# A minibinder on the helical face of an Absicoccus phage protein

The binder covers a largely helical surface of its target, a phage protein from Absicoccus. Nonpolar side chains form the floor of this site, charged ones line its rims, and strands and loops lie to one side. Every structure and outcome described here is computed, not measured.

Target sequence: MNTMQLEINGKEYTFKASIAFMRDLNKKVKEKANDRDVDVGMIYSLAGVIDRDIEALIDVLYAMNINFTPRIKKETLESYIEDCEDIDGLFDEVTDFLSKANVSKAKMKQLMDAIKKNQKGTK

Starting binder, 73 residues: HFSEEEKKEIEFYIELGKEGLEELLGQVDSSDEEKKKELEELFDSFKDNALKNGRPLRLYLTFMVLATDVANQ

Predicted structure:
Amino acid sequence: MNTMQLEINGKEYTFKASIAFMRDLNKKVKEKANDRDVDVGMIYSLAGVIDRDIEALIDVLYAMNINFTPRIKKETLESYIEDCEDIDGLFDEVTDFLSKANVSKAKMKQLMDAIKKNQKGTK
Amino acid sequence: HFSEEEKKEIEFYIELGKEGLEELLGQVDSSDEEKKKELEELFDSFKDNALKNGRPLRLYLTFMVLATDVANQ
């Protein structure tokens, strides 16, 4: 549960929802409300994974690999995702992992609760 | 810019976000004008962004989490 692995082009890469991962995602989205910028980028990326947004999946996986060796090149990750046979399975795996990780599980729960509120209104 | 189906989805999530805003405004101290203004500004930013760029579910989820955090401060 502390890490997940993906085999990409014959190499095994390690991923973790670390504090470095959180900081990286929050750096990518600035210029929001002042003190609220700290969490905005991570929340936006997590919401994107839930929404099956390819760019969000790339950003999350790339940030999760940031302190691990081998370090994946962004172009390699992009190619892997483009050619992935079971992209929905990959989204599910990443979503499940983020839902259990200490850094992201509270925000994942909040995002899922917002989805449940949406479903209550439609059914 | 957007297909009819995309426009309907955008409007659906804007309406859902408006309902969330109204619920959160009802939970905030009626005298706390600054917090109410922050919540309204978050919603307006969400609405404008969704209308311009799409991705209404992603933006709705982001708005709801941020707005809930503001309401609970």

The binder's third helix lays Leu61, Thr62 and Val65 across the floor, which includes target Ile43, Ala47, Leu111 and Ile115. At one end, binder Arg55 and Arg58 face an acidic rim formed by target Asp51 and Asp53. At the other, binder Asp69 pairs with target Lys107. The binder's first helix reaches target Asn118, and its second reaches target Arg36. Each design below makes its swaps in the running best, initially this starting binder.

## The nonpolar floor and its edges

The first design, T62V, ranks lower than the start. Binder Thr62 rests against target Ile43; valine keeps that contact and adds target Tyr44, but binder Arg58 loses a backbone hydrogen bond to target Asp51. That loss may outweigh the added packing in this setting, and threonine stays.

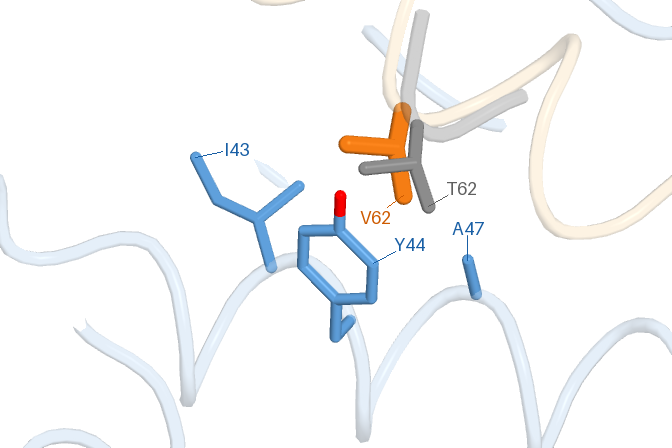
T62V beside target Ile43, Tyr44 and Ala47, with the old side chain gray, the new one orange and target residues blue. Only one of the repeated predictions is pictured each time, with dashes for its possible hydrogen bonds; the description keeps to bonds found in a majority of the models.

Combining E23Q, L57K, R58N and L61F gives a far poorer predicted binder. In the start, binder Glu23 pairs with target Lys117, binder Leu57 and Arg58 meet the acidic rim, and binder Leu61 sits on the floor. The variant cannot be placed reliably on the target, so there are no new contacts to show which swap matters.

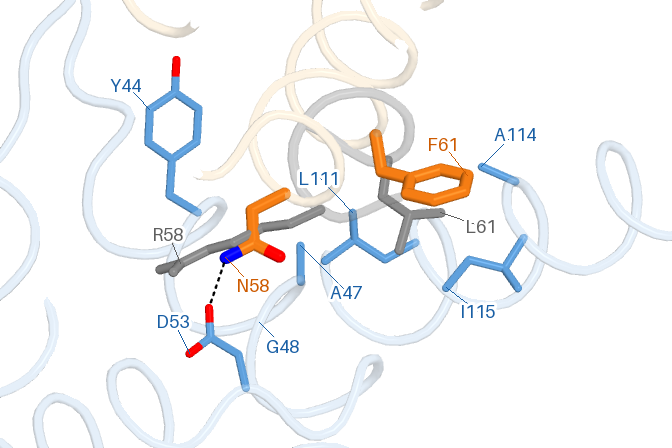
R58N and L61F with target Tyr44, Ala47, Asp53, Ala114 and Ile115.

F12L leaves the prediction about level. In the first helix, binder Phe12 leans on target Thr122, whereas leucine finds no lasting partner, and binder Leu16 also comes away from target Asn118. These peripheral contacts seem to contribute little. The start remains the running best.

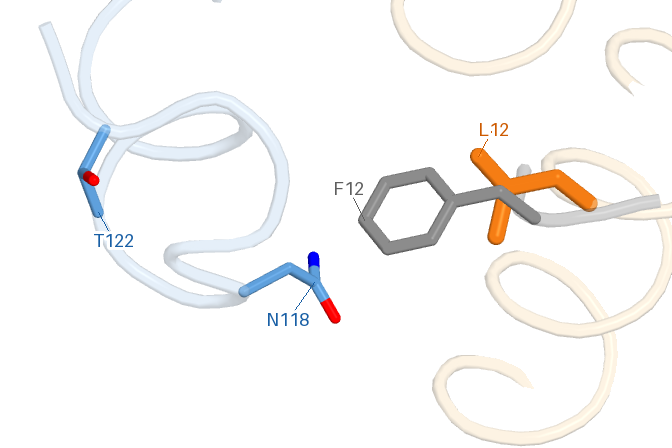
F12L near target Asn118 and Thr122.

## The acidic rim and the neighboring strands

With R55K, R58L, D69N and V70F, the design comes out far behind in the prediction. Both binder arginines originally form salt bridges with target Asp53, and binder Asp69 forms one with target Lys107, while binder Val70 only grazes target Arg36. Removing charges at both ends of the third helix could be costly, but no dependable model of the complex is available to check this.

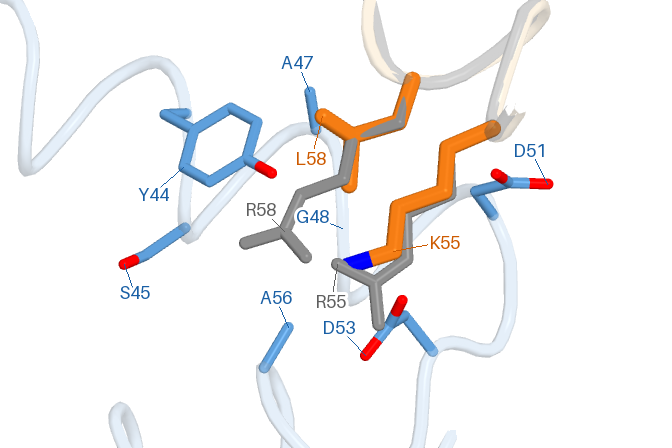
R58L and R55K laid onto the earlier design's pose, near target Tyr44, Asp51 and Asp53.

The calculation strongly disfavors L16M, L57F, R58E and D69N together. The binder shifts, with its Phe57 reaching target Ile115 and Lys123 and its Met16 only brushing target Asn118. Binder Glu58 brings negative charge close to target Asp51 and Asp53, and neutral Asn69 gives up the salt bridge to target Lys107. Repulsion and lost pairing probably outweigh the new packing.

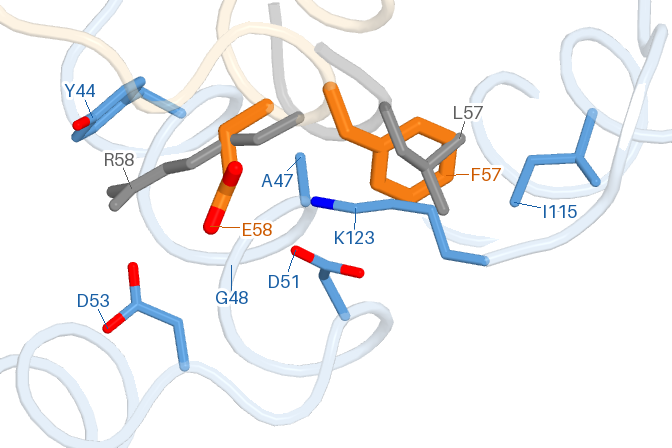
R58E and L57F with target Asp51, Asp53, Ile115 and Lys123.

A design carrying G20Q, L42Y, N49K and R58Q ranks higher and becomes the running best. Previously idle positions on the binder's second helix now engage the strands: Tyr42 lies against target Ala33, and Lys49 forms a salt bridge with target Glu31. Nearby, binder Ser45 gains a hydrogen bond to target Glu31, and binder Glu41 gains one to the backbone of target Asn34.

Binder Gln58 keeps arginine's contacts with target Tyr44, Ala47 and Gly48 but loses its salt bridge, while binder Gln20 just reaches target Lys117. The broader interface is a plausible source of the gain, though no swap is isolated. All four are carried forward.

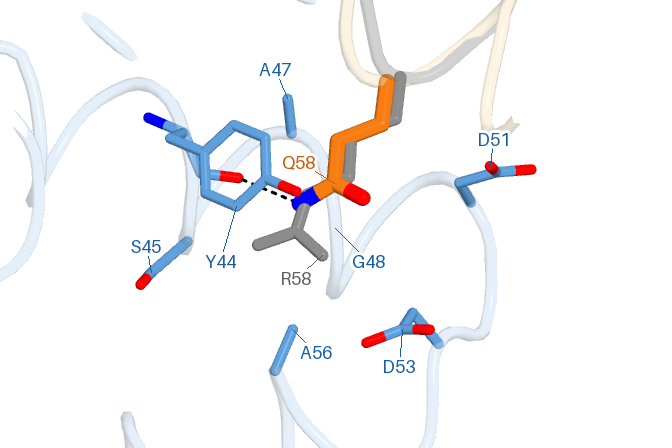
R58Q among target Tyr44, Ala47, Gly48, Asp51 and Asp53.

## Along the third helix

S45N, L57H, L61M and D69W are together expected to hurt greatly. Binder Asn45 preserves the hydrogen bond to target Glu31, and binder His57 adds one to target Asp51. However, Met61 lacks leucine's contact with target Ala114, and Trp69 loses aspartate's links to target Lys107 and Gln110. New hydrogen bonding at the rim apparently cannot repay those losses.

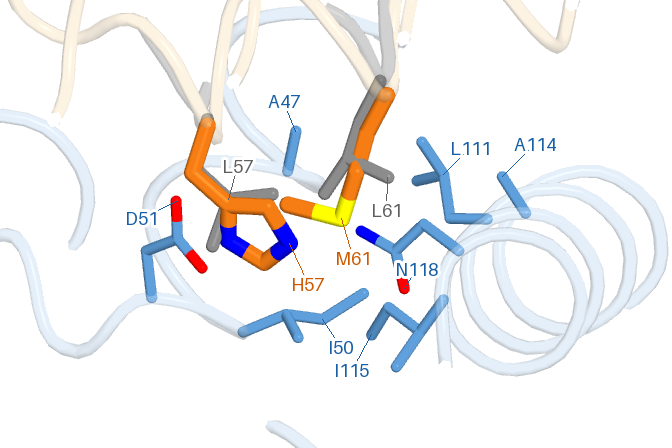
L61M and L57H with target Ala47, Asp51, Ala114 and Ile115.

Next come Q58W, Y60H, V65F and L66I, and the design ranks far lower. In the running best, binder Tyr60 hydrogen-bonds to target Asn118 and binder Leu66 touches target Val40, while Gln58 and Val65 fit against the target's helices. Large rings at 58 and 65 might crowd the interface, but the variant's placement is too uncertain to confirm that.

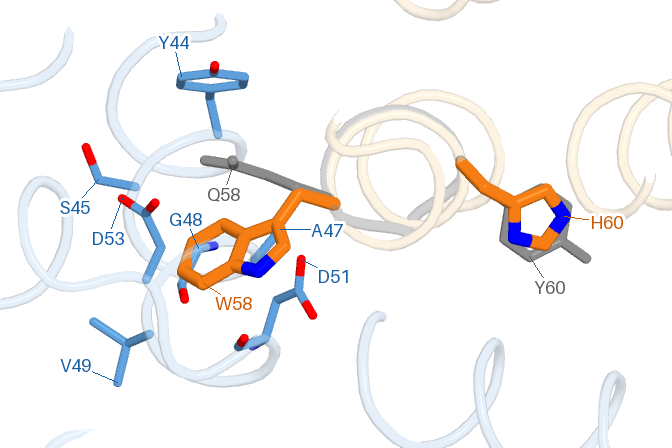
Q58W and Y60H laid onto the earlier design's pose, with target Tyr44, Gly48, Asp51 and Asp53.

The set E34T, S45D, K49Y and V65K falls far behind in the prediction. No trustworthy arrangement emerges, so only the old contacts offer clues. Binder Val65 nestles among target Ile43, Gln110 and Leu111, where lysine would probably bury a charge. The swaps at 45 and 49 would also confront target Glu31 with an acid while removing its positive partner.

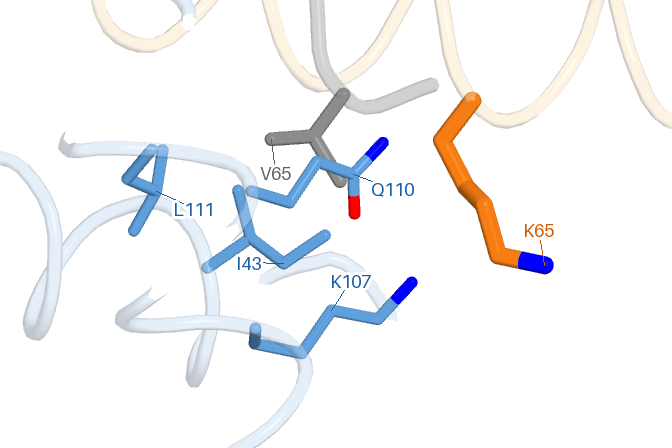
V65K with target Ile43, Lys107, Gln110 and Leu111.

L16N, Y42N, L61H and V65N produce a much poorer predicted binder. In a shifted pose, binder His61 meets target Leu111 in place of Ala47, Ala114 and Ile115. Binder Asn65 retains only target Ile43, Asn42 leaves target Ala33, and Asn16 scarcely reaches target Asn118. Polar groups pay a price for leaving water, and the nonpolar floor likely offers them little in return.

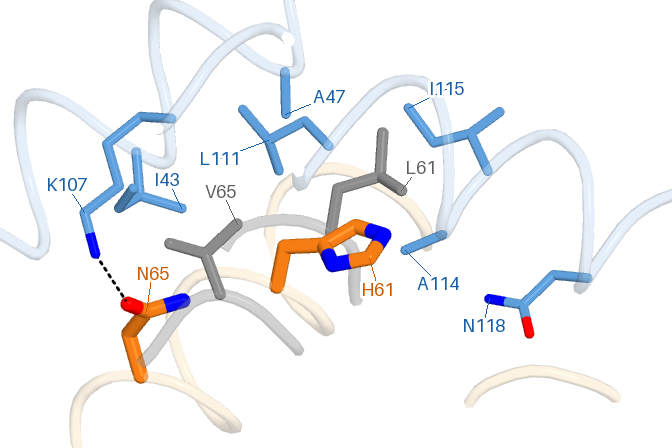
L61H and V65N with target Ile43, Ala47, Leu111, Ala114 and Ile115.

## The second helix against the strands

The design with K7I, K8E, Y42L and K49N is disfavored by the calculation. Binder positions 7 and 8 have no stable contact with the target before or after. The other swaps restore the starting residues, removing the tyrosine's packing against target Ala33 and the lysine's salt bridge to target Glu31. Binder Glu38 and Glu41 lose their neighboring contacts too. This supports a role for Tyr42 and Lys49 without separating them.

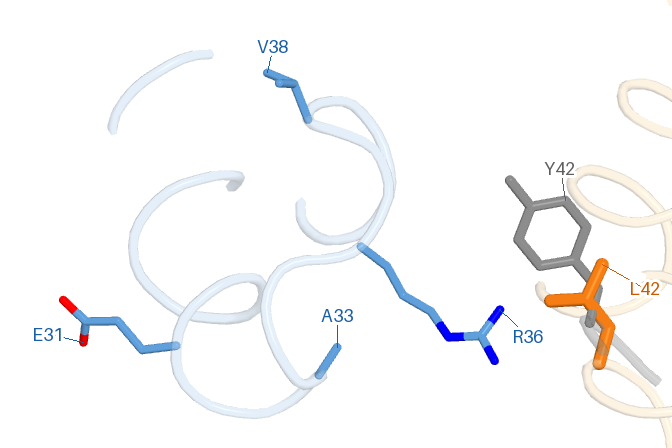
Y42L near target Glu31, Ala33, Arg36 and Val38.

Swapping in E34D, S45Q, L59R and M64K lowers the ranking. The contacts do not explain why: binder Gln45 hydrogen-bonds to the backbone of target Lys32, Arg59 adds a hydrogen bond to target Tyr44, and Lys64 still touches target Ala114. Placing charges at formerly nonpolar positions 59 and 64 may carry a cost, as may losing serine's bond to target Glu31. None of these swaps is kept.

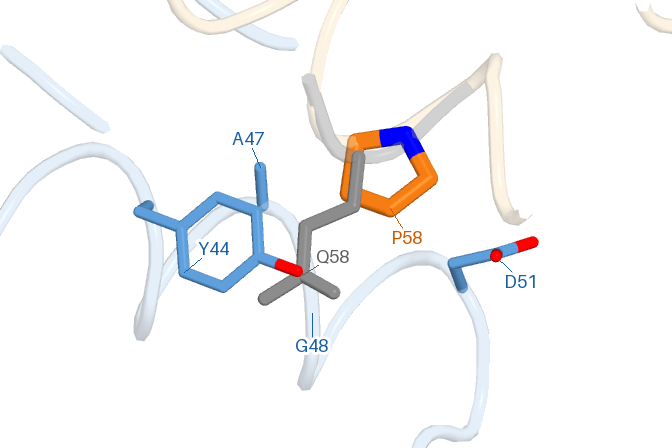
Q58P near target Tyr44, Ala47, Gly48 and Asp51.

Correction of order aside, that caption belongs to the design with E34L, S45E, K49A and Q58P, which is tried just before the preceding one and ranks far lower than the running best. The binder shifts, and although its Glu45 pairs with target Arg36, its second helix loses contacts with target Glu31, Ala33 and Asn34. Binder Pro58 cannot supply glutamine's hydrogen bond to the backbone of target Tyr44. Both patches appear to suffer.

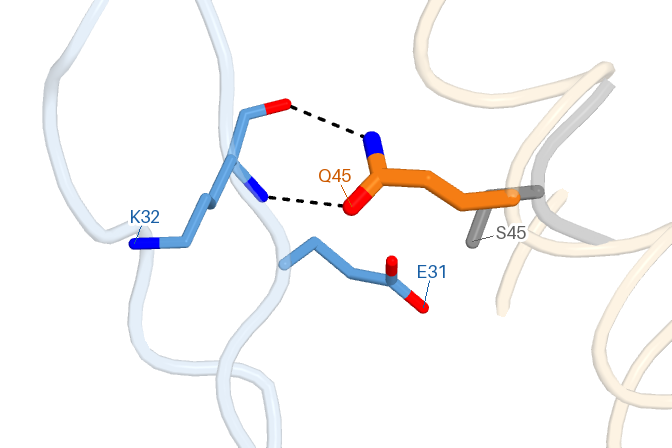
S45Q beside target Glu31 and Lys32.

## The binder's loop and the flanking helices

R55K alone comes out ahead in the prediction and is carried forward. In the loop before the third helix, binder Lys55 keeps arginine's salt bridge to target Asp53 and also packs against that residue, while binder Gln20 settles onto target Lys117. The shorter side chain may fit the rim more closely. Its earlier appearance in a losing group shows how little a combination says about each member.

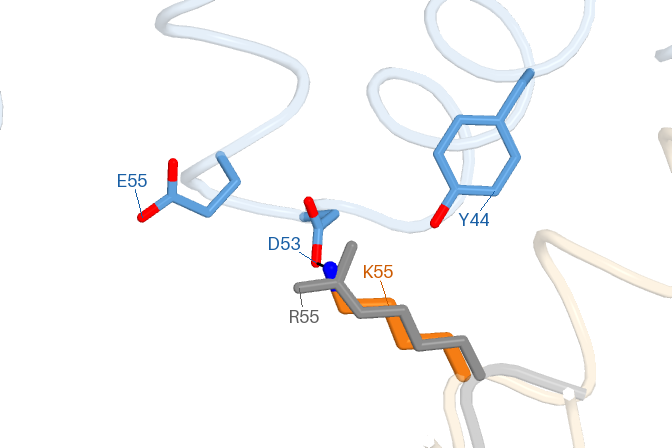
R55K with target Tyr44, Asp53 and Glu55.

F12E, Y13N, E38V and T62V are jointly expected to help, and this design becomes the running best. Binder Asn13 hydrogen-bonds to target Asn118, which tyrosine was only skimming; Val38 keeps the packing on target Ala33, and Glu12 has no steady partner. Binder Val62 again spans target Ile43 and Tyr44. Binder Lys49 and Gln58 gain hydrogen bonds to target Tyr44 and Asp51, respectively, though binder Gln20 lets go of target Lys117. Since T62V alone ranks lower in the starting binder, either its effect depends on its surroundings or the other swaps compensate.

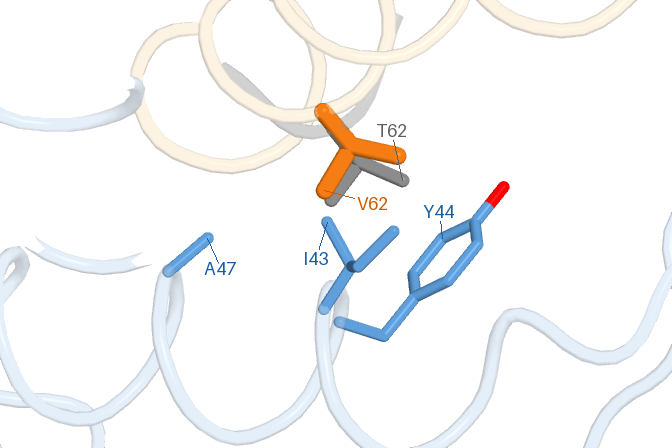
T62V against target Ile43, Tyr44 and Ala47.

With N13M, Q20F, E41I and Q58E, the design is a poorer predicted binder. Binder Phe20 and Ile41 pack against target Lys117 and Ala33, but the hydrogen bonds from binder positions 13 and 41 disappear. Binder Glu58 sits where glutamine had bonded to target Asp51 and Asp53, now presenting a like charge. Repulsion is again a reasonable suspect, though never tested alone.

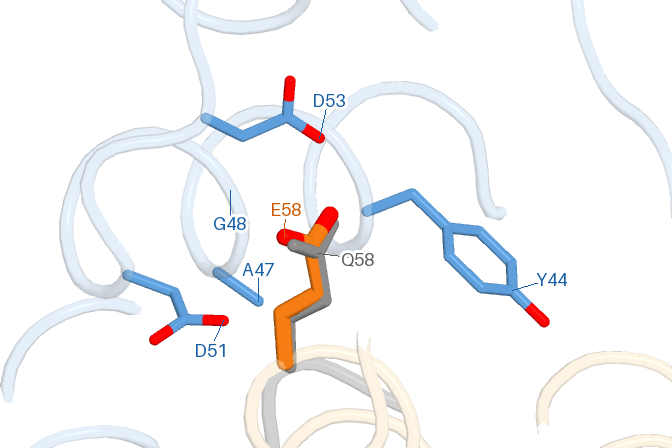
Q58E among target Tyr44, Ala47, Gly48, Asp51 and Asp53.

## The whole interface

The best design overall carries F12E, Y13N, G20Q, E38V, L42Y, N49K, R55K, R58Q and T62V. It ranks far higher than the start, and its interface is predicted with confidence.

Final binder: HFSEEEKKEIEENIELGKEQLEELLGQVDSSDEEKKKVLEEYFDSFKDKALKNGKPLQLYLVFMVLATDVANQ

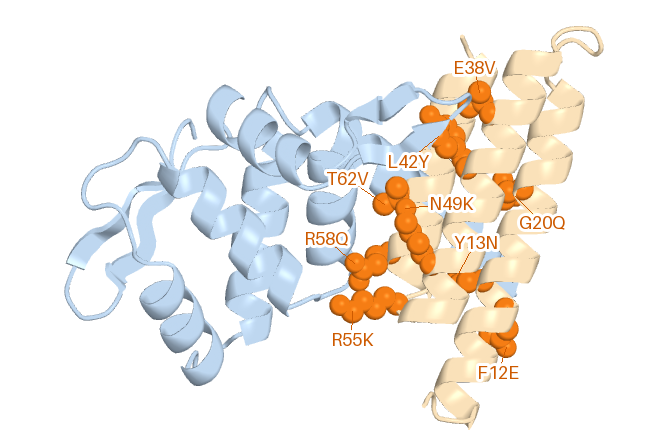
The final complex, with the target pale blue, the binder pale orange and side chains that differ from the start as orange spheres.

The predictions favor a binder whose third helix covers the floor with aliphatic side chains, notably Leu61 and Val65, flanked by complementary charges: Lys55 for target Asp53 and Asp69 for target Lys107. At binder position 58, they favor designs with glutamine, which can hydrogen-bond to the acidic rim without repelling it. They also favor a wider footprint, with binder Tyr42 on target Ala33, binder Ser45 and Lys49 at target Glu31, and binder Asn13 at target Asn118.

The disfavored designs suggest avoiding an acid, proline or bulky ring at binder position 58, polar or aromatic replacements at 61 and 65, and loss of the negative charge at 69. These warnings come from combined swaps, so each remains an inference about predicted binding.